# Nanobody candidates against a Megamonas restriction endonuclease

The target was a restriction endonuclease from Megamonas, possibly only one domain of it; enzymes of this class cut DNA. The binder was a nanobody, a single antibody domain that reaches its target mainly through three loops, CDR1 to CDR3. Every structure and every outcome below was computed, not measured at the bench. Residues are numbered sequentially along each chain.

Target sequence: MKTYIECKYWNSNKTIGREEIQKLAGAAMMDGVKNAIFITTSTYNENAFETARALNKNGFNINLWTTKDLLAFINK

Starting binder sequence: QVQLQESGGGLVQAGGSLRLSCAASGQTSRIFIMGWFRQAPGKEREFVALIIWDNGRTYYADSVQGRFTISRDNAETTVYLQMNSLKPEDTAVYYCAALTRTRTVAPELFAYWGQGTQVTVSS

Structure prediction before any mutation:
Amino acid sequence: MKTYIECKYWNSNKTIGREEIQKLAGAAMMDGVKNAIFITTSTYNENAFETARALNKNGFNINLWTTKDLLAFINK
Amino acid sequence: QVQLQESGGGLVQAGGSLRLSCAASGQTSRIFIMGWFRQAPGKEREFVALIIWDNGRTYYADSVQGRFTISRDNAETTVYLQMNSLKPEDTAVYYCAALTRTRTVAPELFAYWGQGTQVTVSS
């Protein structure tokens, strides 16, 4: 199963919003991939979560990870 | 494409030290995280250490905390693992791995891996 992964670092504590999640989904769709993980060193605002939920109602599997989520995954 | 090449493995007595190196080449500007994993005979591959490239923050497995240090050379896109106070249970093949900004991979989160370098710690 293919998973599209995008990682963003922001040195100004910029919050990840809807636009970035839409770009991730668009890129994944063009490759025929519905499973995607966004990983950020910052945080997500509510619009990002809302967008992920909307996409997931429409056949995507969008996962929004912070560094904490990443570390939990690899330390298992 | 990113290519990773490890070096520095070998045989060392318990209590000794080794320094592993991992040189990255290719499209290295896309690297987000580099790290070290290891696999001992009969065990699953396990996390050892990682460094977030842009801010230099480091994270370690509990089993190596305080003994191993991951570091980087930004100019050469090279990561190091300084391994001190080595124990026989550190014996494993050590792998360098990279997570890049965008990829399609299933089921692996880290898309790029070196060939591995053997570290053997004798008692």

In the starting model, the binder's CDR3 lay along a target strand, with backbone hydrogen bonds from Arg103 to target Ile5 and from Val105 to target Thr3. Leu99, also in CDR3, rested against target Cys7, and Leu109 sat among target Trp65, Leu70 and Phe73. Phe32 in CDR1 covered target Cys7, Tyr9 and Thr41. From CDR2, Leu50 and Tyr59 met target Leu71, while Asp54 and Asn55 touched target Tyr9. Framework residue Phe47 leaned on target Ile74 and Asn75, at the end of a helix.

1. The first candidate carried Leu50Phe + Leu99Phe. The modelled interface deteriorated sharply, and the starting design remained the parent sequence. Leu50 had rested on target Leu71 and Leu99 on target Cys7; with both changed, the model gave no trustworthy placement of the binder. Phenylalanine is also nonpolar but bulkier than leucine, so crowding is a possible cause. The pair was not separated.

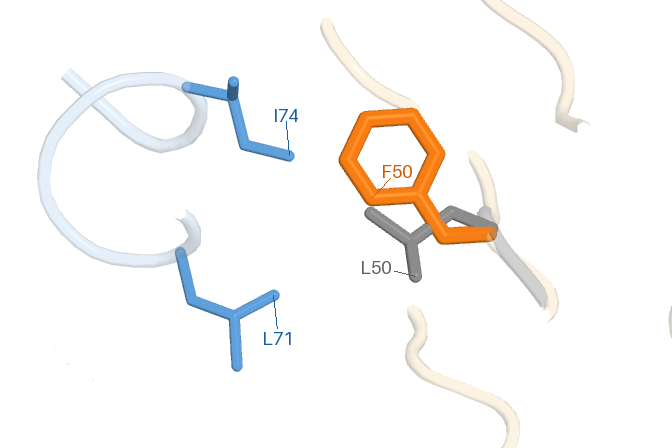
Close-up of Leu50Phe, laid onto the earlier pose, with the old side chain gray, the new one orange, and target Leu71 and Ile74 blue. These views use one predicted model apiece and draw its polar contacts as dashes; the text follows the consensus of the predictions, so the two can differ.

2. The next candidate carried Arg101Glu + Arg103Asp in CDR3. The modelled interface deteriorated, and the parent sequence stayed as it was. Arg103 had paired through its backbone with target Ile5; Asp103 made its backbone hydrogen bond to target Tyr4 instead. Residue 101 only grazed the target before and after. Binder Thr102 gained a backbone bond with target Cys7, but Asn55 lost its contact with target Tyr9. The altered strand pairing may have cost more than it returned.

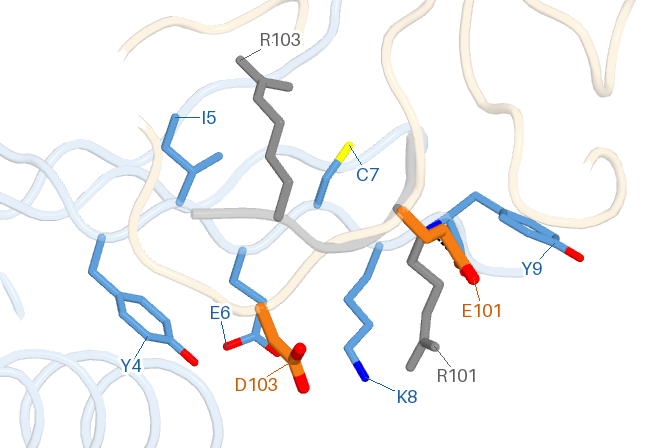
Close-up of Arg101Glu and Arg103Asp, with the old binder laid onto the new pose, near target Tyr4, Ile5, Glu6, Cys7, Lys8 and Tyr9.

3. Leu50Tyr + Phe110Val came next. The modelled interface deteriorated, so neither change was carried forward. Tyr50 kept contact with target Leu71 and added contact and a hydrogen bond to target Thr67. Yet the whole binder shifted: Tyr59 left target Leu71, Asn55 left target Tyr9, and Phe47 left target Ile74. Val110 lost the light touch Phe110 had made on that same isoleucine. The larger tyrosine may have displaced its neighbors, though the smaller Val110 could have contributed.

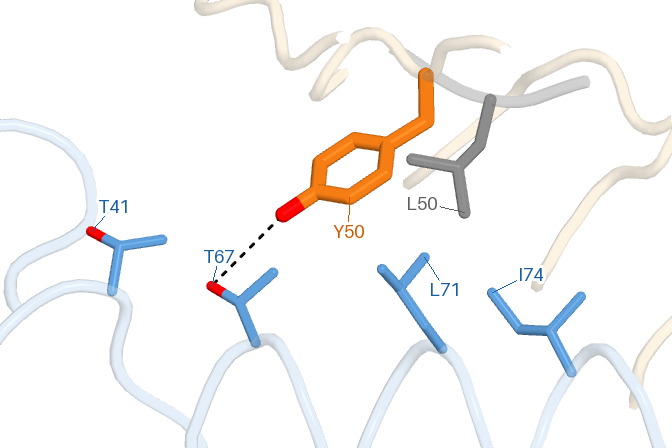
Close-up of Leu50Tyr near target Thr41, Thr67, Leu71 and Ile74.

4. This candidate combined Asn55Leu in CDR2 + Leu109Val in CDR3. The modelled interface held about level, and the parent sequence was kept. Leu55 still met target Tyr9 and reached target Thr41 as well. The shorter Val109 stayed on target Trp65 and Phe73 but gave up target Leu70. A small gain at one site may have offset a small loss at the other.

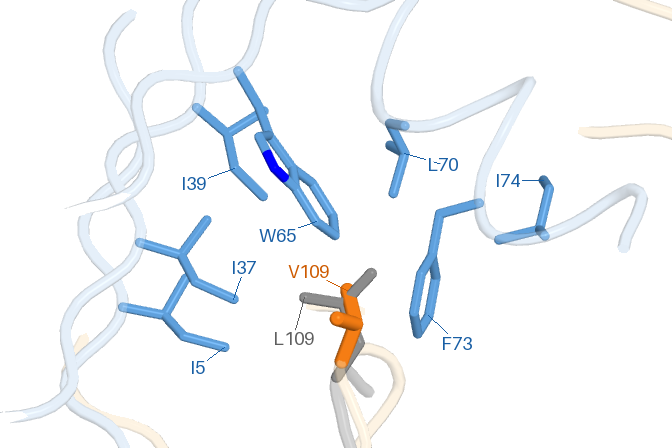
Close-up of Leu109Val near target Ile5, Ile37, Ile39, Trp65, Leu70, Phe73 and Ile74.

5. Leu50Ser was tried alone. The modelled interface deteriorated sharply, and the parent sequence was retained. Leu50 had offered target Leu71 a nonpolar side chain; with serine there, the model no longer placed the binder with any confidence. Serine is small and polar, a poor substitute beside a leucine, which probably explains the loss. Because nothing else changed, the result belongs to this position.

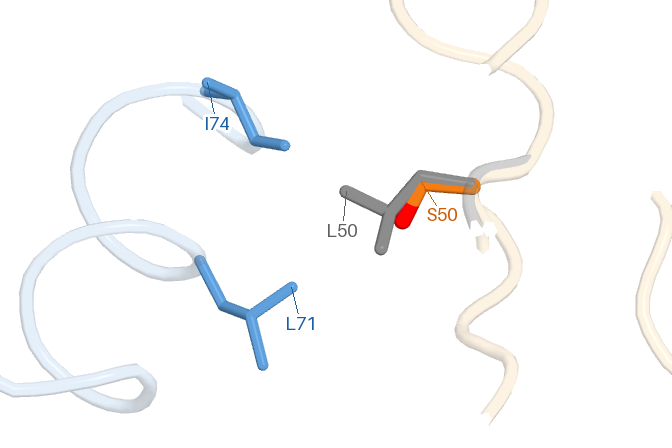
Close-up of Leu50Ser, laid onto the earlier pose, near target Leu71 and Ile74.

6. Four changes arrived together: Asn55Asp + Arg103Ala + Ala106Gly + Glu108Asp. The modelled interface improved greatly, and this candidate became the new parent sequence. Asp55 kept the contact with target Tyr9, and Ala103 kept the backbone bond with target Ile5, which does not depend on a long side chain. Gly106 touched the target less than Ala106 had, and residue 108 had no steady contact either way. Elsewhere, Leu99 reached target Leu70 and Thr104 gained a hydrogen bond to target Asp31. Those gains may have helped, but no single change can be credited.

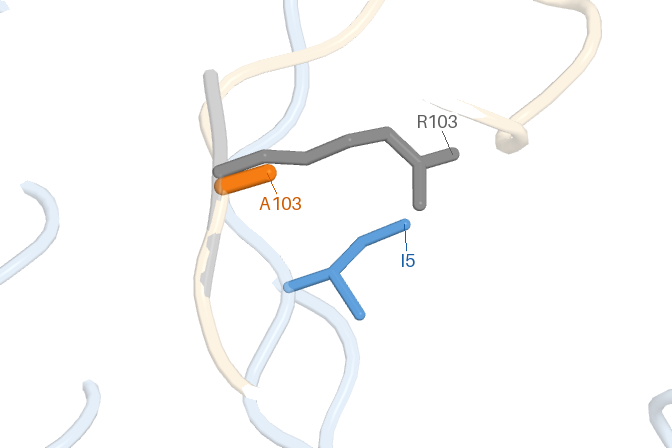
Close-up of Arg103Ala near target Ile5.

7. On the new parent, Asp55Glu + Tyr59Asp were tried in CDR2. The modelled interface deteriorated, and both changes were dropped. Glu55 still met target Tyr9, and Asp59 still lay against target Leu71. However, aspartate put a charge in place of an aromatic ring beside that nonpolar leucine, a likely though unisolated weakness. Phe32 also lost its contact with target Lys8.

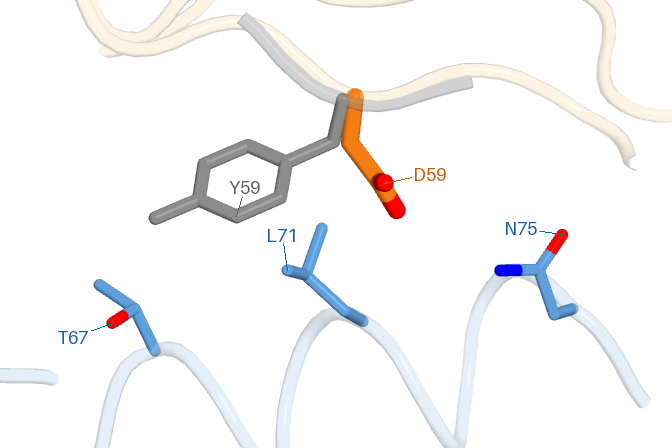
Close-up of Tyr59Asp near target Thr67, Leu71 and Asn75.

8. Arg101Ile was tested by itself. The modelled interface deteriorated sharply, leaving the parent sequence unchanged. The backbone hydrogen bond between residue 101 and target Cys7 survived, as it can with almost any side chain. The one listed loss was the contact between Leu99 and target Leu70. That seems a small shift for so large a drop, and the contacts do not fully explain it.

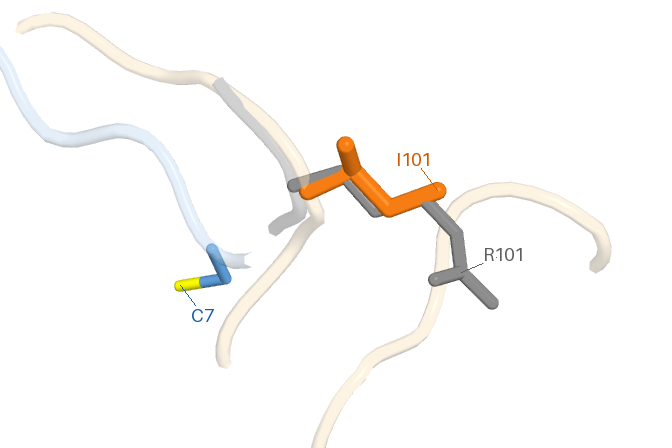
Close-up of Arg101Ile near target Cys7.

9. Here the changes were Phe32Leu + Leu50Val + Arg101His + Leu109Phe. The modelled interface deteriorated, and the parent sequence stood. Leu32 kept target Cys7 but exchanged target Lys8 and Tyr9 for Trp10, while Val50 merely brushed target Leu71 and Ile74. His101 preserved the backbone bond with target Cys7. Phe109 gained target Leu70 and lost target Ile37. Losing the aromatic ring at 32 and some nonpolar bulk at 50 may have hurt, but the four effects cannot be divided.

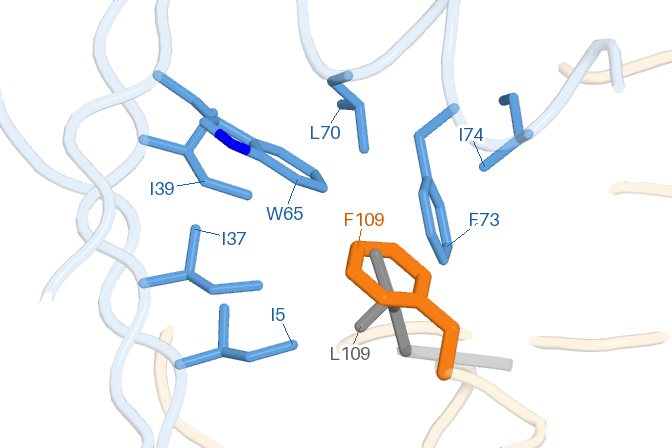
Close-up of Leu109Phe near target Ile5, Ile37, Ile39, Trp65, Leu70, Phe73 and Ile74.

10. Ile33Ala + Arg101Ile followed. The modelled interface was essentially unchanged, and the parent sequence was kept. Ala33 gave up a light touch on target Leu70, Ile101 retained the backbone bond with target Cys7, and Phe37 reached target Ile74 while Leu50 left target Leu71. Since Arg101Ile alone had fared much worse, Ile33Ala appeared to compensate for it. The contacts do not show how.

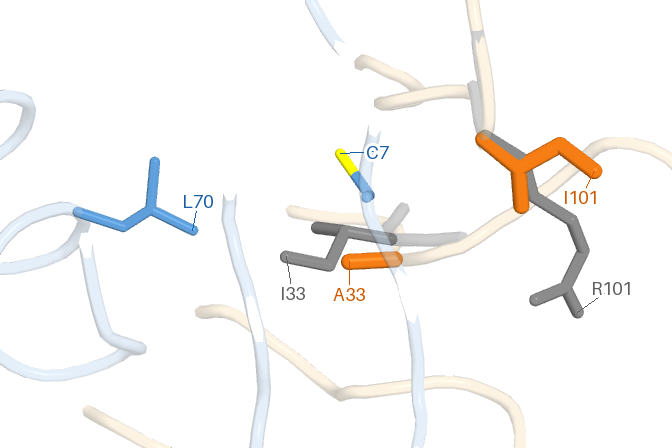
Close-up of Ile33Ala and Arg101Ile near target Cys7 and Leu70.

11. Two CDR3 changes, Thr100Ala + Val105Leu, were paired next. The modelled interface stayed about the same, so the parent sequence did not change. Ala100 brushed target Cys7 just as Thr100 had. Leu105 kept both the backbone bond with target Thr3 and the contact with target Ile5. Valine and leucine are both nonpolar, which probably explains why the exchange was tolerated.

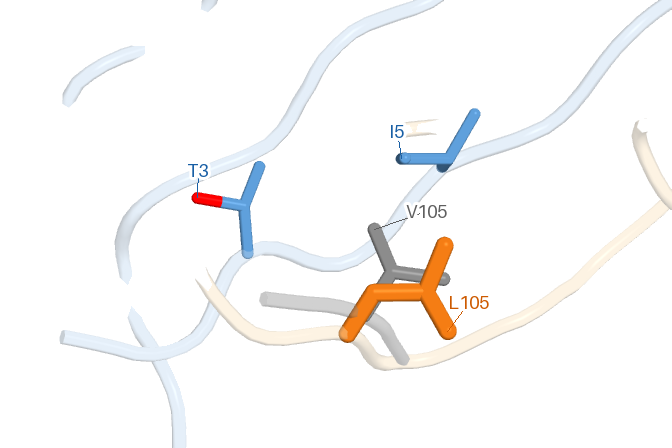
Close-up of Val105Leu near target Thr3 and Ile5.

12. This candidate held Thr100Val + Arg101Glu + Thr104Val + Pro107Asp. The modelled interface neither gained nor lost appreciably, and the parent sequence remained. Glu101 kept the backbone bond with target Cys7, while residues 100 and 107 made the same light touches as before. Val104 lost the hydrogen bond to target Asp31 but lay against that residue and target Lys2. That contact may have made up for the missing bond.

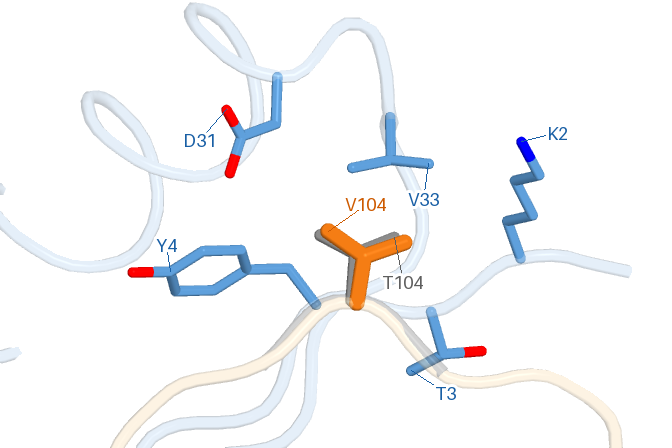
Close-up of Thr104Val near target Lys2, Thr3, Tyr4, Asp31 and Val33.

13. Phe32Trp + Arg57Ser + Tyr59His + Leu99Val were combined. The modelled interface deteriorated sharply, and none of the four was adopted. Trp32 held target Cys7 but left Lys8 and Tyr9 for Ile39 and Leu70. Val99 lost target Leu70 and only skimmed Cys7, Ser57 lost a faint touch on target Thr41, and His59 stayed on target Leu71. The shorter Val99 probably filled its site less well, though the blame may be shared.

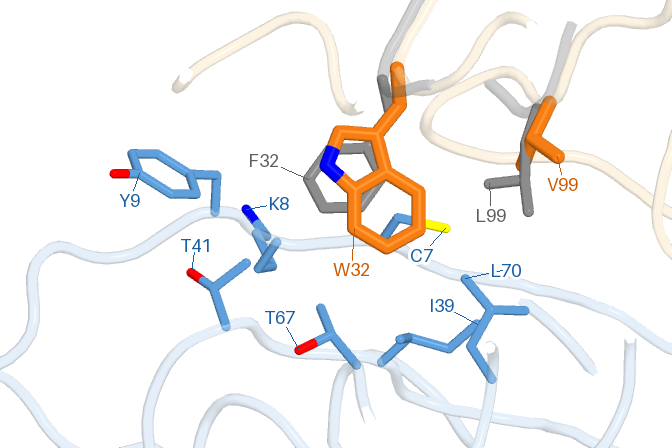
Close-up of Phe32Trp and Leu99Val near target Cys7, Lys8, Tyr9, Ile39, Thr41, Thr67 and Leu70.

14. The set here was Ile52Val + Arg57Gly + Leu99Phe + Pro107Val. The modelled interface deteriorated sharply, and the parent sequence was unaltered. Leu99 had met target Cys7 and Leu70, and Ile52 target Thr41; Arg57 and Pro107 had touched the target only lightly. After the changes, no dependable arrangement emerged. Phe99 may have been too bulky for its site, but the other three changes leave that open.

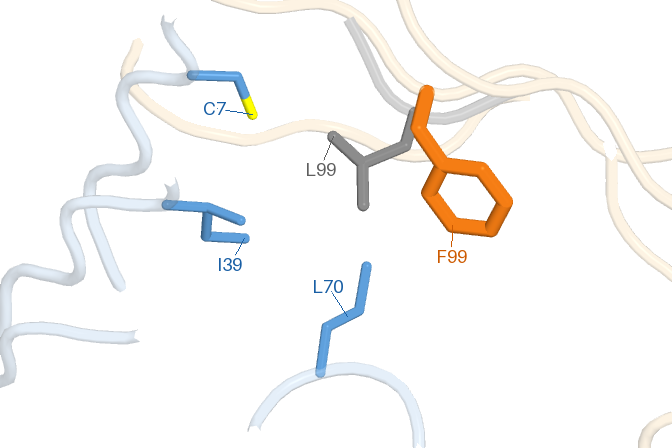
Close-up of Leu99Phe, laid onto the earlier pose, near target Cys7, Ile39 and Leu70.

15. Asp55Trp + Thr102Phe introduced two large aromatic side chains. The modelled interface came out about even, and the parent sequence was retained. Trp55 kept target Tyr9 and added target Thr41. Phe102 gave up target Tyr4, kept Glu6 and gained a backbone bond with Ile5. Neighboring Arg101 lost its backbone pairing with target Cys7, but its side chain formed a salt bridge with target Glu6 and a hydrogen bond to the backbone of Cys7. These exchanges may roughly have balanced.

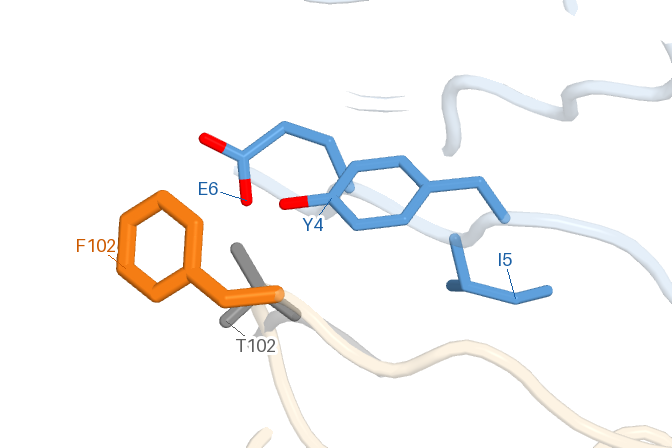
Close-up of Thr102Phe near target Tyr4, Ile5 and Glu6.

16. Ile33Pro + Leu99Val + Ala103Gly + Val105Arg formed the next candidate. The modelled interface deteriorated sharply, and the parent sequence was left in place. Residues 103 and 105 lost their backbone bonds with target Ile5 and Thr3, and Val99 again lost target Leu70. Arg105 also put a charged side chain where valine had met nonpolar Ile5. Losing the strand pairing is a plausible main cause, but the changes were not tested apart.

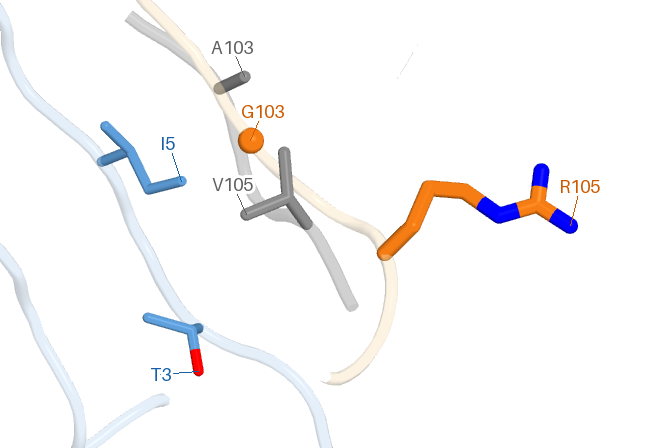
Close-up of Ala103Gly and Val105Arg near target Thr3 and Ile5.

17. Thr100Leu was made alone. The modelled interface improved, and Leu100 entered the parent sequence. Thr100 had lightly touched target Cys7; Leu100 touched Cys7 and Ile5, just as lightly. Leucine is larger and less polar than threonine, but such slight contacts do not really account for the gain.

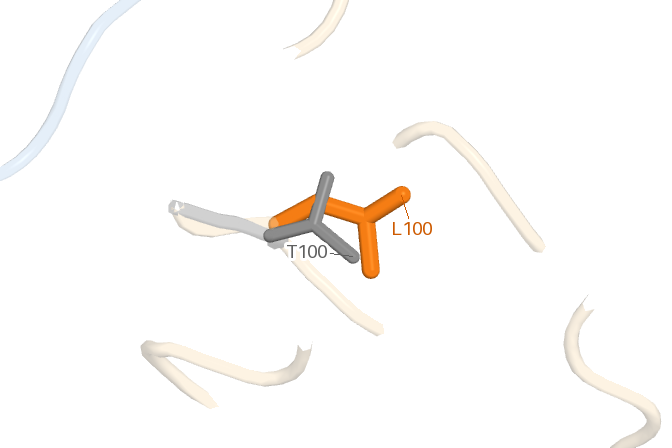
Close-up of Thr100Leu, with no target residue close enough to be drawn.

18. Phe32Tyr + Ile33Ala changed two neighbors in CDR1. The modelled interface improved, and both changes were carried forward. Tyr32 kept all of Phe32's contacts with target Cys7, Lys8 and Tyr9, while Ala33 lost the light touch on target Leu70. Nearby, Phe47 gained target Leu71 and Tyr59 gained target Thr67, although Leu50 left Leu71. Tyrosine retains the ring and adds a polar hydroxyl, which may suit this mixed surface. The shares of the two changes remain unknown.

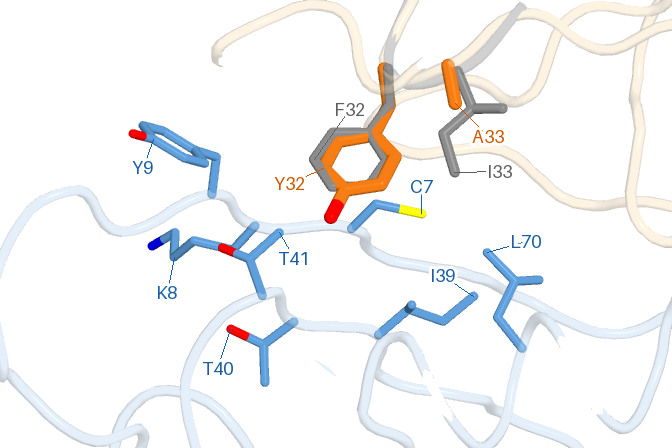
Close-up of Phe32Tyr and Ile33Ala near target Cys7, Lys8, Tyr9, Ile39, Thr40, Thr41 and Leu70.

The last parent sequence was the best design overall, with a modelled interface greatly improved over the start and a confidently predicted pose. It differed from the start by Phe32Tyr, Ile33Ala, Asn55Asp, Thr100Leu, Arg103Ala, Ala106Gly and Glu108Asp.

Final binder sequence: QVQLQESGGGLVQAGGSLRLSCAASGQTSRIYAMGWFRQAPGKEREFVALIIWDDGRTYYADSVQGRFTISRDNAETTVYLQMNSLKPEDTAVYYCAALLRTATVGPDLFAYWGQGTQVTVSS

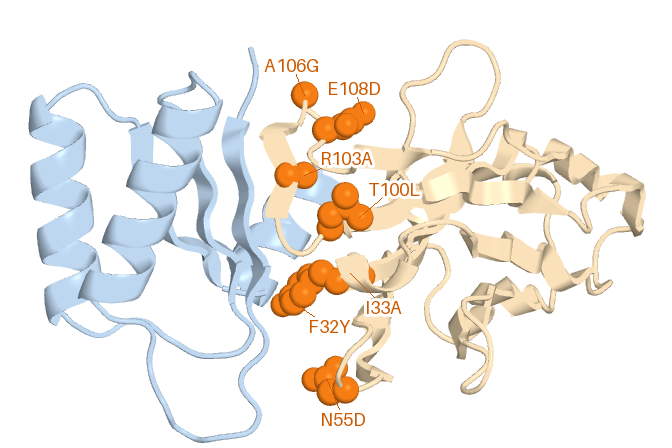
The whole final complex, with the target pale blue, the binder pale orange, and the side chains that differ from the start as orange spheres.

What this target wants from a binder, as far as the predictions show, is a CDR3 strand paired with target residues Thr3 to Cys7 and flanked by nonpolar and aromatic side chains. Backbone bonds from positions 101, 103 and 105 carry that pairing. Alanine served well at 103, and valine or leucine at 105; glycine at 103 and arginine at 105 appeared together in a candidate that lost both bonds.

The predictions favor leucine at 99, facing target Cys7 and Leu70: phenylalanine and valine each appeared twice in sharply weaker candidates, always with other changes. At 50, leucine was the safest choice in the backgrounds tested. Serine failed there on its own, although the final model no longer relies on contact between Leu50 and target Leu71. An aromatic residue suits position 32, with tyrosine or phenylalanine favored over tryptophan or leucine, and tyrosine suits 59; the evidence against the alternatives comes from combined changes. Position 109 accepted leucine or valine beside target Trp65 and Phe73.

Other positions were more forgiving. Position 55 tolerated several kinds of side chain near target Tyr9, and 104 accepted threonine or valine. Leucine at 100 was favored on its own evidence. Position 101 depended on context: isoleucine was costly alone but tolerated with Ala33. The main things to avoid are charge or lost bulk against the nonpolar patches, oversized side chains at 99, and changes that disturb the strand pairing.